The surface that the binder came to cover on the target, a DUF1832 domain-containing protein from a viral metagenome, was made up of strands, neighbouring helices and the loops around them.

Target sequence: MKLSVLERITLQNLLPAKGSYTNLKLLRVAREALSFTDAEHKVLNFRQEGEGDKTRTVWNIQQLVDKRTNLPIKGESDFIMKMVNANPENYEMRPILEDANINLGEVVTHMIIKELKSLEEKELLDQTLFTLFEKFIVSNQSEPLKIVK

Starting minibinder, 87 residues: SPFFPISDSNVAEVVLRFTDDNIERIASELPGDEDAERLVRELEGAYRRDDRRAQKRALRALADYAKENGLPPSLVFLLSLLISGLQ

Predicted starting complex, target first:
């Protein structure tokens, strides 16, 4: 299943903390699969910003790329703006990281489906949980809405 | 306005809600030594009192402990996210 950075973070927190010995082993494997590699950490640049009680975790989501070199453009905003405005066709915004293809297995997938259905029933879906609900429940159903009543 | 801004709009942020399940996960991933158990009890006590400053301090202490003891980077990352969620 292809998952964004925010979806991977959200799923890590959605997974249950308790279960049978066998289920806890599967959950540990799933949390490792959802976690970020050293290469992913390098490009995302997770960091704390703000002060005291207003500290937040932020990461890079997109970057400006020179289409001729396939390399990111870095520097001061004014300099970059002048360079792009002179030749806008040479640049584009690209995601820092493509969605990762992650295999969670059947048992963990069913746990996630159960939790997402519970949250939906309670009217607690937000935008991130909405996309996860679509990926785990709507997209995994083979044409249930096309069944003739 | 700028044609190609390299502003904060090119970053994402997250604020995670701190819950009982997070405390249980943290406890399950720590070794059973006395220092780890004390830190978890401090975090749980601060959570039950709804003391956000004490929760933040306990989470920072747990993050430092996890780094010093070579615990999984995923645990250190979770702790940093929870600290960020305590506004």
């Amino acid at each position: 299943m292809k998952l964004s950075v925010l979806e991977r973070i959200t799923l890590q927190n959605l997974l249950p903390a308790k279960g049978s010995y066998t289920n806890l082993k599967l959950l540990r494997v799933a949390r490792e699969a959802l976690s970020f590699t050293d290469a992913e950490h390098k490009v995302l640049n997770f960091r704390q910003e703000g002060e005291g009680d207003k500290t937040r975790t932020v990461w890079n989501i997109q970057q400006l790329v020179d289409k001729r070199t396939n390399l990111p453009i870095k520097g001061e905003s004014d300099f970059i703006m002048k360079m792009v405005n002179a030749n806008p066709e040479n640049y584009e915004m690209r995601p820092i990281l493509e969605d990762a293809n992650i295999n969670l297995g059947e048992v963990v997938t069913h746990m996630i489906i159960k939790e997402l259905k519970s949250l939906e029933e309670k009217e607690l879906l937000d935008q991130t949980l909405f996309t996860l609900f679509e990926k785990f429940i709507v997209s995994n159903q083979s044409e249930p809405l096309k069944i003739v009543k | 306005s700028p044609f190609f801004p390299i502003s904060d709009s090119n970053v994402a942020e997250v604020v995670l809600r701190f819950t009982d399940d997070n405390i249980e996960r943290i406890a399950s991933e720590l070794p059973g030594d006395e220092d780890a158990e004390r830190l978890v009890r401090e975090l749980e006590g601060a959570y039950r009192r709804d003391d956000r400053r004490a929760q933040k301090r306990a989470l920072r202490a747990l993050a430092d402990y996890a780094k010093e003891n070579g615990l999984p980077p995923s645990l250190v990352f979770l702790l940093s996210l929870l600290i960020s969620g305590l506004q």

All structures and effects on binding were computed rather than measured. Mutations were made only in the binder, each time on the best design so far, called the parent.

## Mutant 1

Glutamate 13 was changed to leucine in the binder's strand, and glutamate 24 to glutamine in helix 2. The starting design had no reliable placement on the target. Computed binding went down, and with the mutant also unplaced, no contacts explained why.

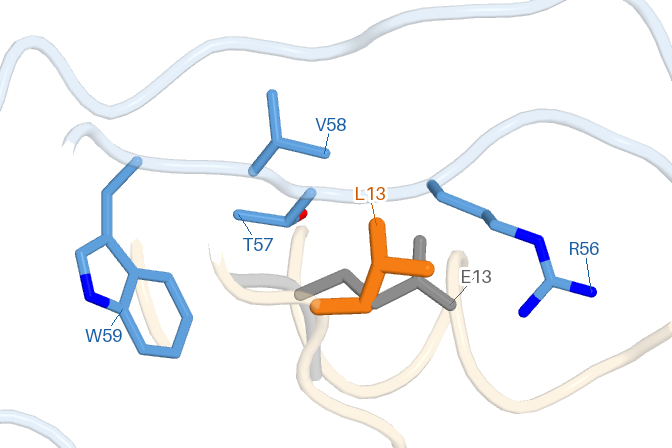
Glutamate 13 to leucine, with the old side chain gray, the new one orange and target Arg56 through Trp59 blue. These views use one predicted model apiece and draw its polar contacts as dashes; a bond that most other predictions lack is treated as absent in the text.

## Mutant 2

Valine 11 went to glutamate in the strand, and valine 14 to isoleucine just beyond it. Computed binding was essentially unchanged, and the pose stayed uncertain.

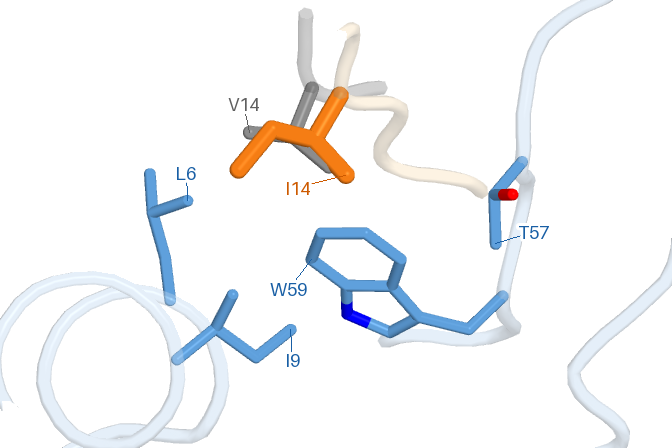
Valine 14 to isoleucine, with target Leu6, Ile9 and Trp59.

## Mutant 3

Valine 14 to asparagine was paired with arginine 60 to threonine in helix 4. The result was a predicted loss, again without an interpretable interface.

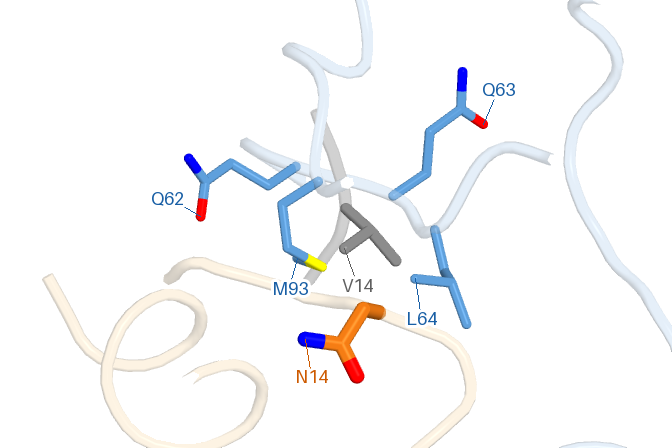
Valine 14 to asparagine, the parent overlaid on the mutant's pose, with target Gln62, Gln63 and Met93.

## Mutant 4

Glutamate 13 was mutated to arginine, and the loop residue leucine 16 to methionine. This mutant was inferior by the score and found no convincing position either.

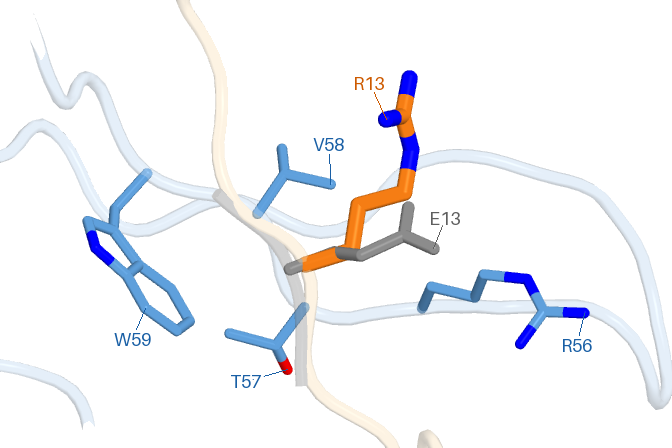
Glutamate 13 to arginine, with target Arg56 through Trp59.

## Mutant 5

Glutamate 13 went to tyrosine, and aspartate 21 to asparagine in helix 2. Computed binding went up sharply, making this the parent. A defined pose emerged, with Tyr13 against target Arg56. Asn21 rested on target Pro16 and hydrogen-bonded to the backbone of the flanking Leu15 and Ala17. Aromatic rings stack well on arginine, and an amide can donate hydrogen bonds where aspartate cannot, so either mutation could have contributed.

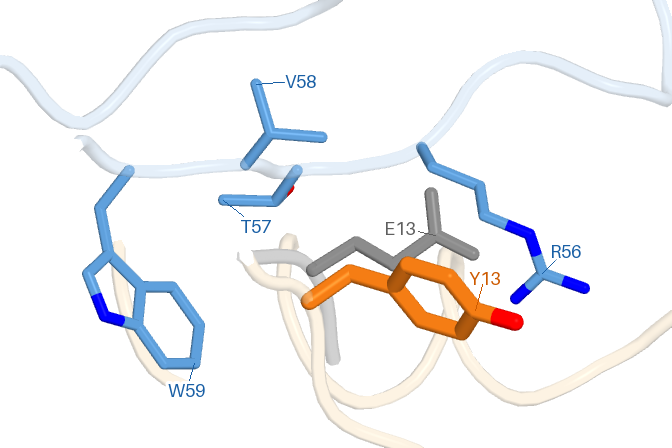
Glutamate 13 to tyrosine, with target Arg56 through Trp59.

## Mutant 6

Arginine 17 was changed to leucine in a loop, and serine 80 to isoleucine in helix 5. Their backbones had hydrogen-bonded to target Asn13 and Thr57, respectively. A predicted loss followed. Both bonds disappeared and the new residues only grazed the target, suggesting that polar contacts had been traded for little packing.

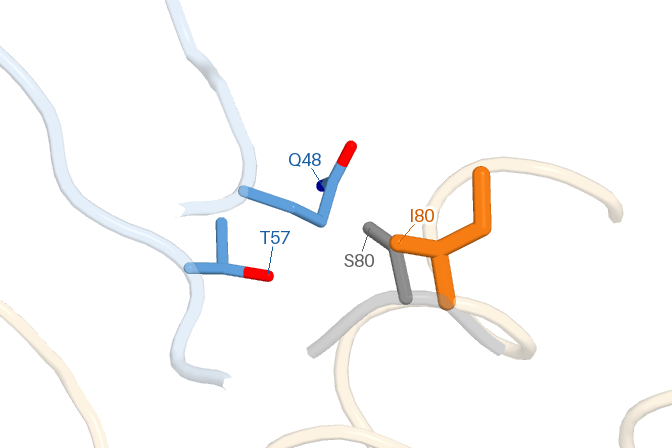
Serine 80 to isoleucine, with target Gln48 and Thr57.

## Mutant 7

Serine 1, which had no lasting partner, went to histidine, as did asparagine 21, which had bonded to the target's backbone. Computed binding went down steeply. His21 still touched target Pro16 but made neither hydrogen bond, probably because the ring could not reproduce the amide's geometry.

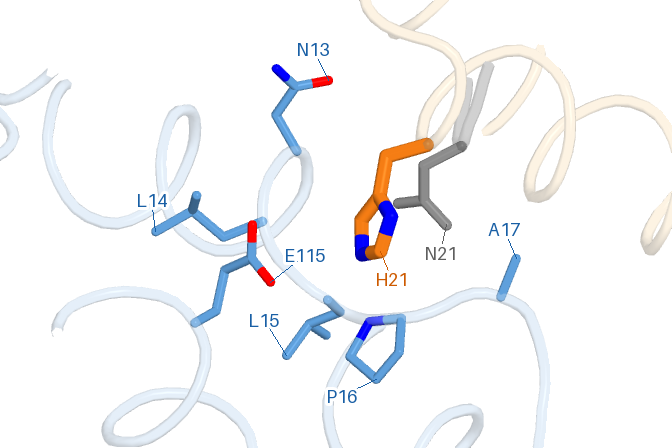
Asparagine 21 to histidine, with target Leu15, Pro16 and Ala17.

## Mutant 8

In helix 1, isoleucine 6 went to leucine and asparagine 10 to phenylalanine. Ile6 had lacked a stable contact, while Asn10 had hydrogen-bonded to target Gln62 and, backbone to backbone, to Ile61. The mutant was superior by the score and became the parent. Leu6 reached target Ser77, and Phe10 kept the backbone bond while lying against target Gln62, Gln63 and Met93. The added packing at one or both sites plausibly outweighed the lost bond.

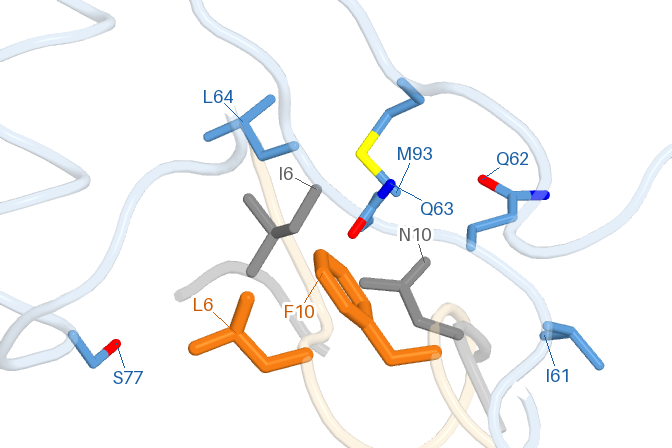
Asparagine 10 to phenylalanine and isoleucine 6 to leucine, with target Gln62, Gln63, Ser77 and Met93.

## Mutant 9

Phenylalanine 10 to tyrosine came with serine 84 to alanine in helix 5, where the serine had hydrogen-bonded to target Arg56 and Thr57. Computed binding went down. Tyr10 kept the backbone bond but lost the ring's packing, perhaps because its hydroxyl fitted poorly. Ala84 touched target Gln48 and made neither of serine's bonds.

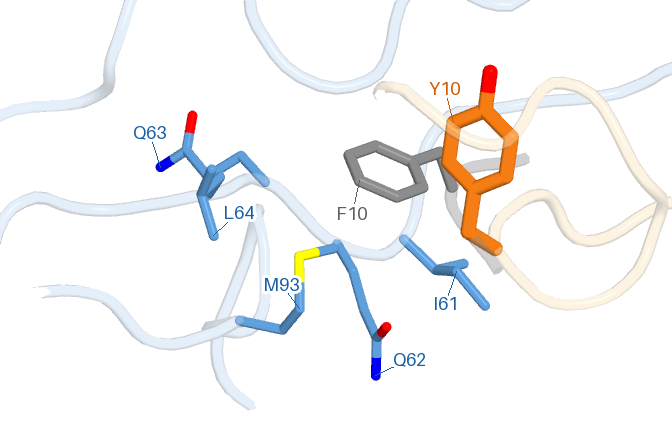
Phenylalanine 10 to tyrosine, with target Gln62, Gln63 and Met93.

## Mutant 10

Phenylalanine 10 went to tryptophan, and alanine 12 to glycine in the strand, where its methyl had touched target Trp59 and Ile61. The predicted loss was large. Both backbone bonds survived, but Trp10 packed only against target Met93, and Gly12 had no side chain to bury. Glycine may also have loosened the strand.

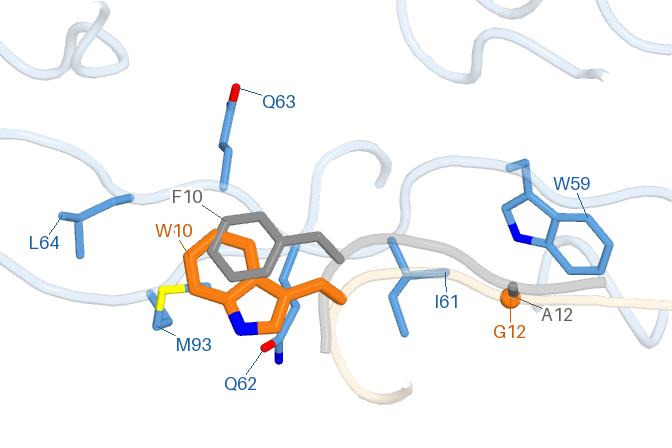
Phenylalanine 10 to tryptophan and alanine 12 to glycine, with target Trp59, Ile61 and Met93.

## Mutant 11

Valine 11, which lay on target Val58, was changed to phenylalanine. Lysine 56 in helix 4, bonded to the backbone of target Asp53, went to asparagine. The pair was far inferior by the score. Phe11 spread across target Arg47, Val58 and Asn60, but Asn56 lost contact and binder Ser84 gave up its bond to target Arg56. The wider packing apparently did not compensate.

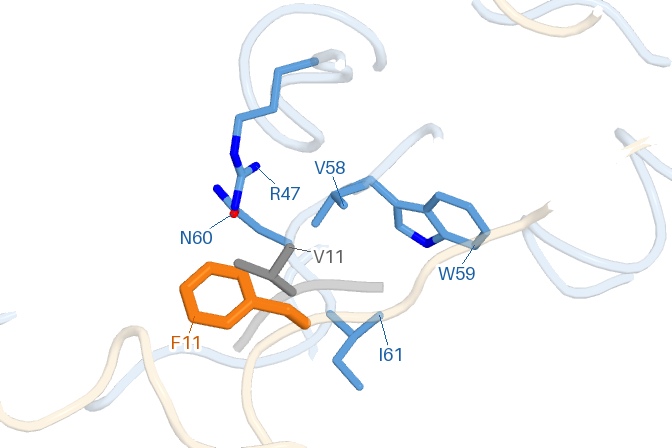
Valine 11 to phenylalanine, with target Arg47, Val58 and Asn60.

## Mutant 12

Glutamate 24, salt-bridged to target Lys18, went to tryptophan, and lysine 56 to tyrosine. Computed binding went down heavily, and the pose became uncertain. Removing two charged anchors was a plausible cause.

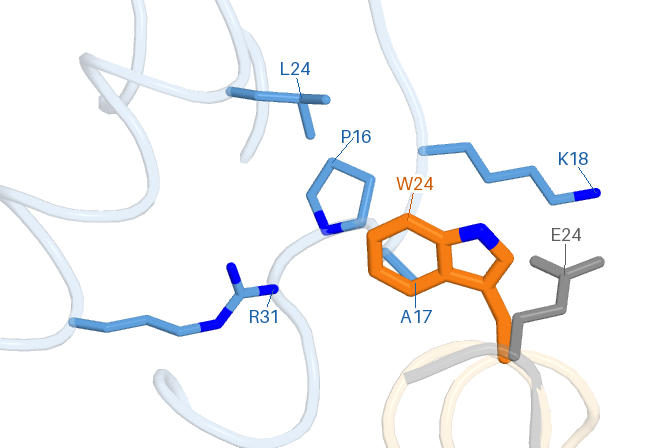
Glutamate 24 to tryptophan, overlaid on the parent's pose, with target Lys18 and Arg31.

## Mutant 13

Phenylalanine 10 was returned to asparagine, and arginine 25 in helix 2, which sat against the like-charged target Arg31, went to tryptophan. A large predicted loss resulted. Trp25 still touched that arginine, but Asn10 kept only its backbone bond, so the missing phenyl ring may have contributed.

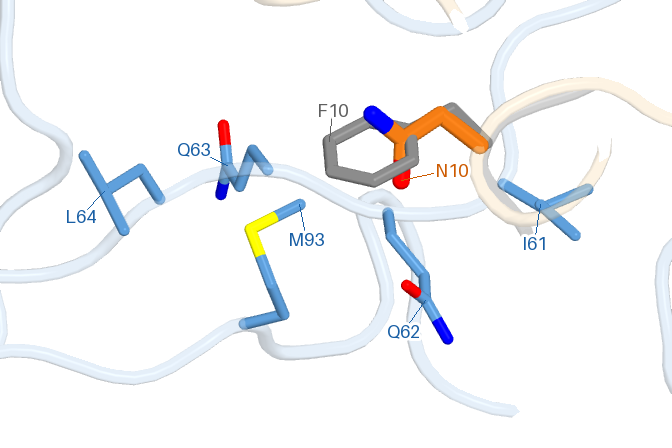
Phenylalanine 10 to asparagine, with target Ile61, Gln62 and Met93.

## Mutant 14

Arginine 25 went to proline, and serine 80, the partner of target Thr57, to arginine. By the score this was much inferior, and no dependable pose remained. Proline may have disrupted helix 2, or the long arginine may have crowded the interface.

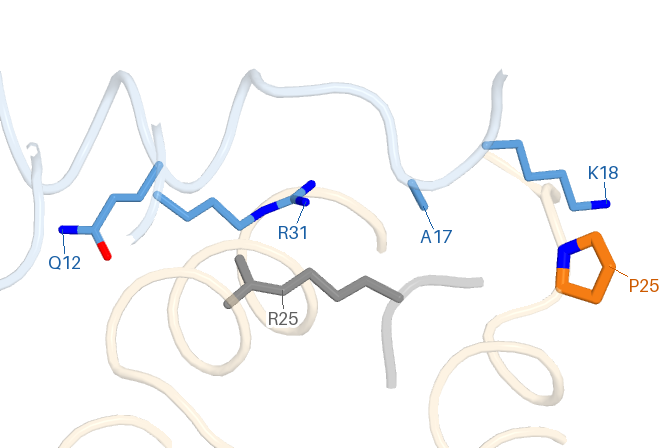
Arginine 25 to proline, overlaid on the parent's pose, with target Lys18 and Arg31.

## Mutant 15

Leucine 6, against target Ser77, was changed to tryptophan, and lysine 56, bonded to target Asp53, to histidine. Computed binding went down markedly. Neither replacement held a contact. The binder's strand region gained contacts while its Leu16 and Arg17 lost theirs with target Ile9 and Asn13, suggesting that the binder had shifted.

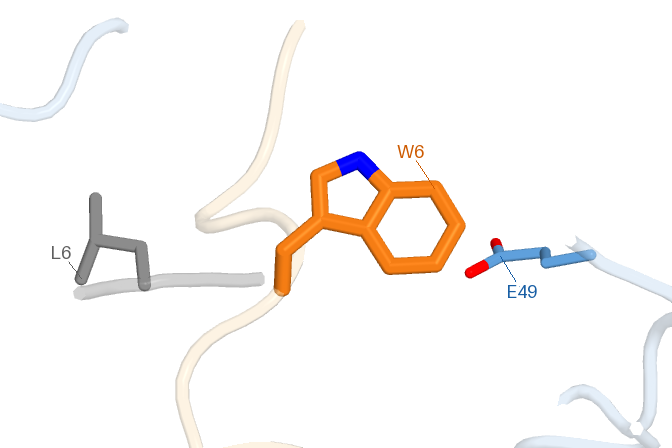
Leucine 6 to tryptophan, the parent overlaid on the mutant's pose, with target Glu49.

## Mutant 16

Arginine 25 to valine was combined with leucine 78 to lysine in helix 5, where the leucine had only brushed target Asn13. The predicted loss was severe, and the binder could no longer be placed reliably. Valine suits helices poorly and lysine may have disturbed the binder's own packing, but no contacts settled the matter.

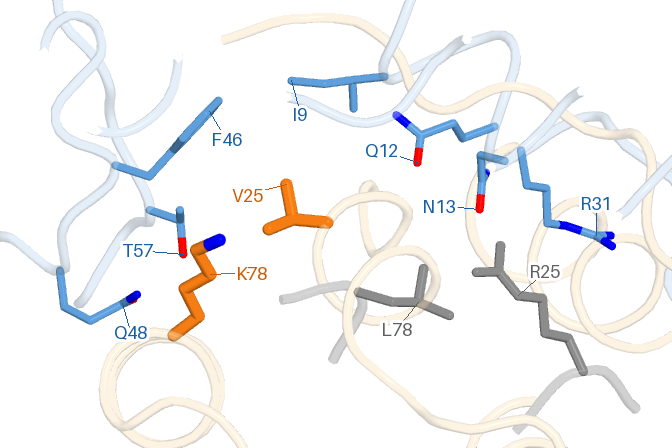
Arginine 25 to valine and leucine 78 to lysine, overlaid on the parent's pose, with target Asn13 and Arg31.

## Mutant 17

Arginine 25, beside target Arg31, went to tyrosine. The terminal glutamine 87, which had touched target Arg56 and bonded to the Thr55 backbone, went to asparagine. This brought a predicted gain and a new parent. Tyr25 lay against target Arg31, Asn87 kept the bond and reached target Asp53, and binder Lys56 now formed a salt bridge with that aspartate. Relief of charge repulsion may have helped, although other neutral residues at 25 had appeared in losing pairs, and neither mutation was tested alone.

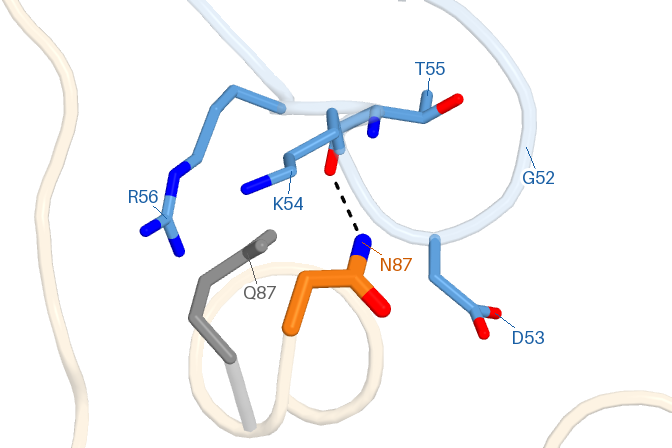
Glutamine 87 to asparagine, with target Asp53, Thr55 and Arg56.

## Mutant 18

Alanine 12, against target Trp59 and Ile61, went to tyrosine, and tyrosine 25, against target Arg31, to tryptophan. The mutant was far inferior by the score. Both positions kept their partners, but binder Arg60 lost its salt bridge to target Asp53, and binder Ser80 its bond to target Thr57. The extra bulk may have displaced the binder.

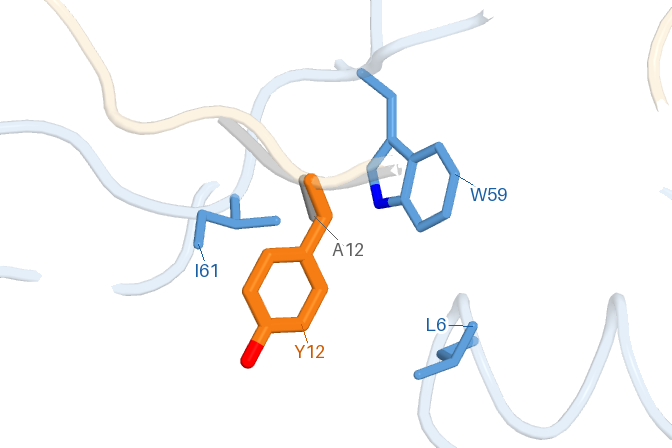
Alanine 12 to tyrosine, with target Leu6, Trp59 and Ile61.

## Mutant 19

Proline 5, a loop residue without a steady partner, went to tyrosine, and valine 14, resting on target Leu6 and Trp59, to isoleucine. Computed binding went down sharply. Tyr5 found no partner, and although Ile14 added contacts with target Ile9 and Thr57, others with target Asn13, Pro16 and Ile61 were lost. The larger side chain may have nudged the interface, or the proline may have been shaping its loop.

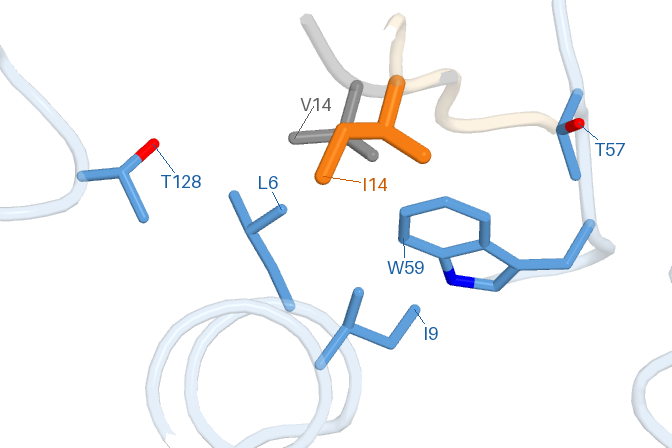
Valine 14 to isoleucine, with target Leu6, Ile9, Thr57 and Trp59.

## What the predictions favored

Mutant 17 was the best design, far superior to the start by the score. It carried Leu6, Phe10, Tyr13, Asn21, Tyr25 and Asn87.

Final sequence: SPFFPLSDSFVAYVVLRFTDNNIEYIASELPGDEDAERLVRELEGAYRRDDRRAQKRALRALADYAKENGLPPSLVFLLSLLISGLN

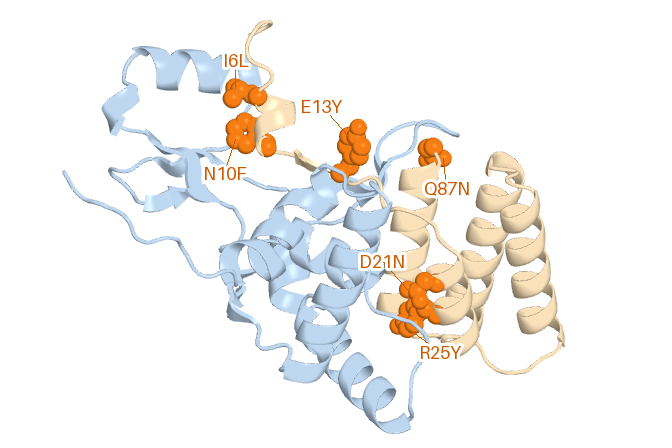
The final complex, with the target pale blue, the binder pale orange and side chains differing from the start as orange spheres.

The predictions favored a binder whose backbone paired with target Ile61 and Trp59, flanked by closely fitted side chains: phenylalanine at 10, alanine at 12, valines at 11 and 14, and tyrosine at 13 over target Arg56. Further hydrophobic packing came from binder Leu6, finally against target Met81, and binder Phe77, against target Phe36 and Phe46.

Around this core they favored asparagine at 21 for the target's loop backbone, glutamate at 24 for target Lys18, and tyrosine at 25 for target Arg31. Positive charges at 56 and 60 met target Asp53, while binder Ser80, Ser84 and Asn87 hydrogen-bonded along target Thr55 to Thr57.

Because mutations came in pairs, these preferences remained inferences. The changes to avoid appeared to be replacing Phe10, adding bulk at 6, 11, 12 or 14, putting proline in a helix, and giving up the polar anchors.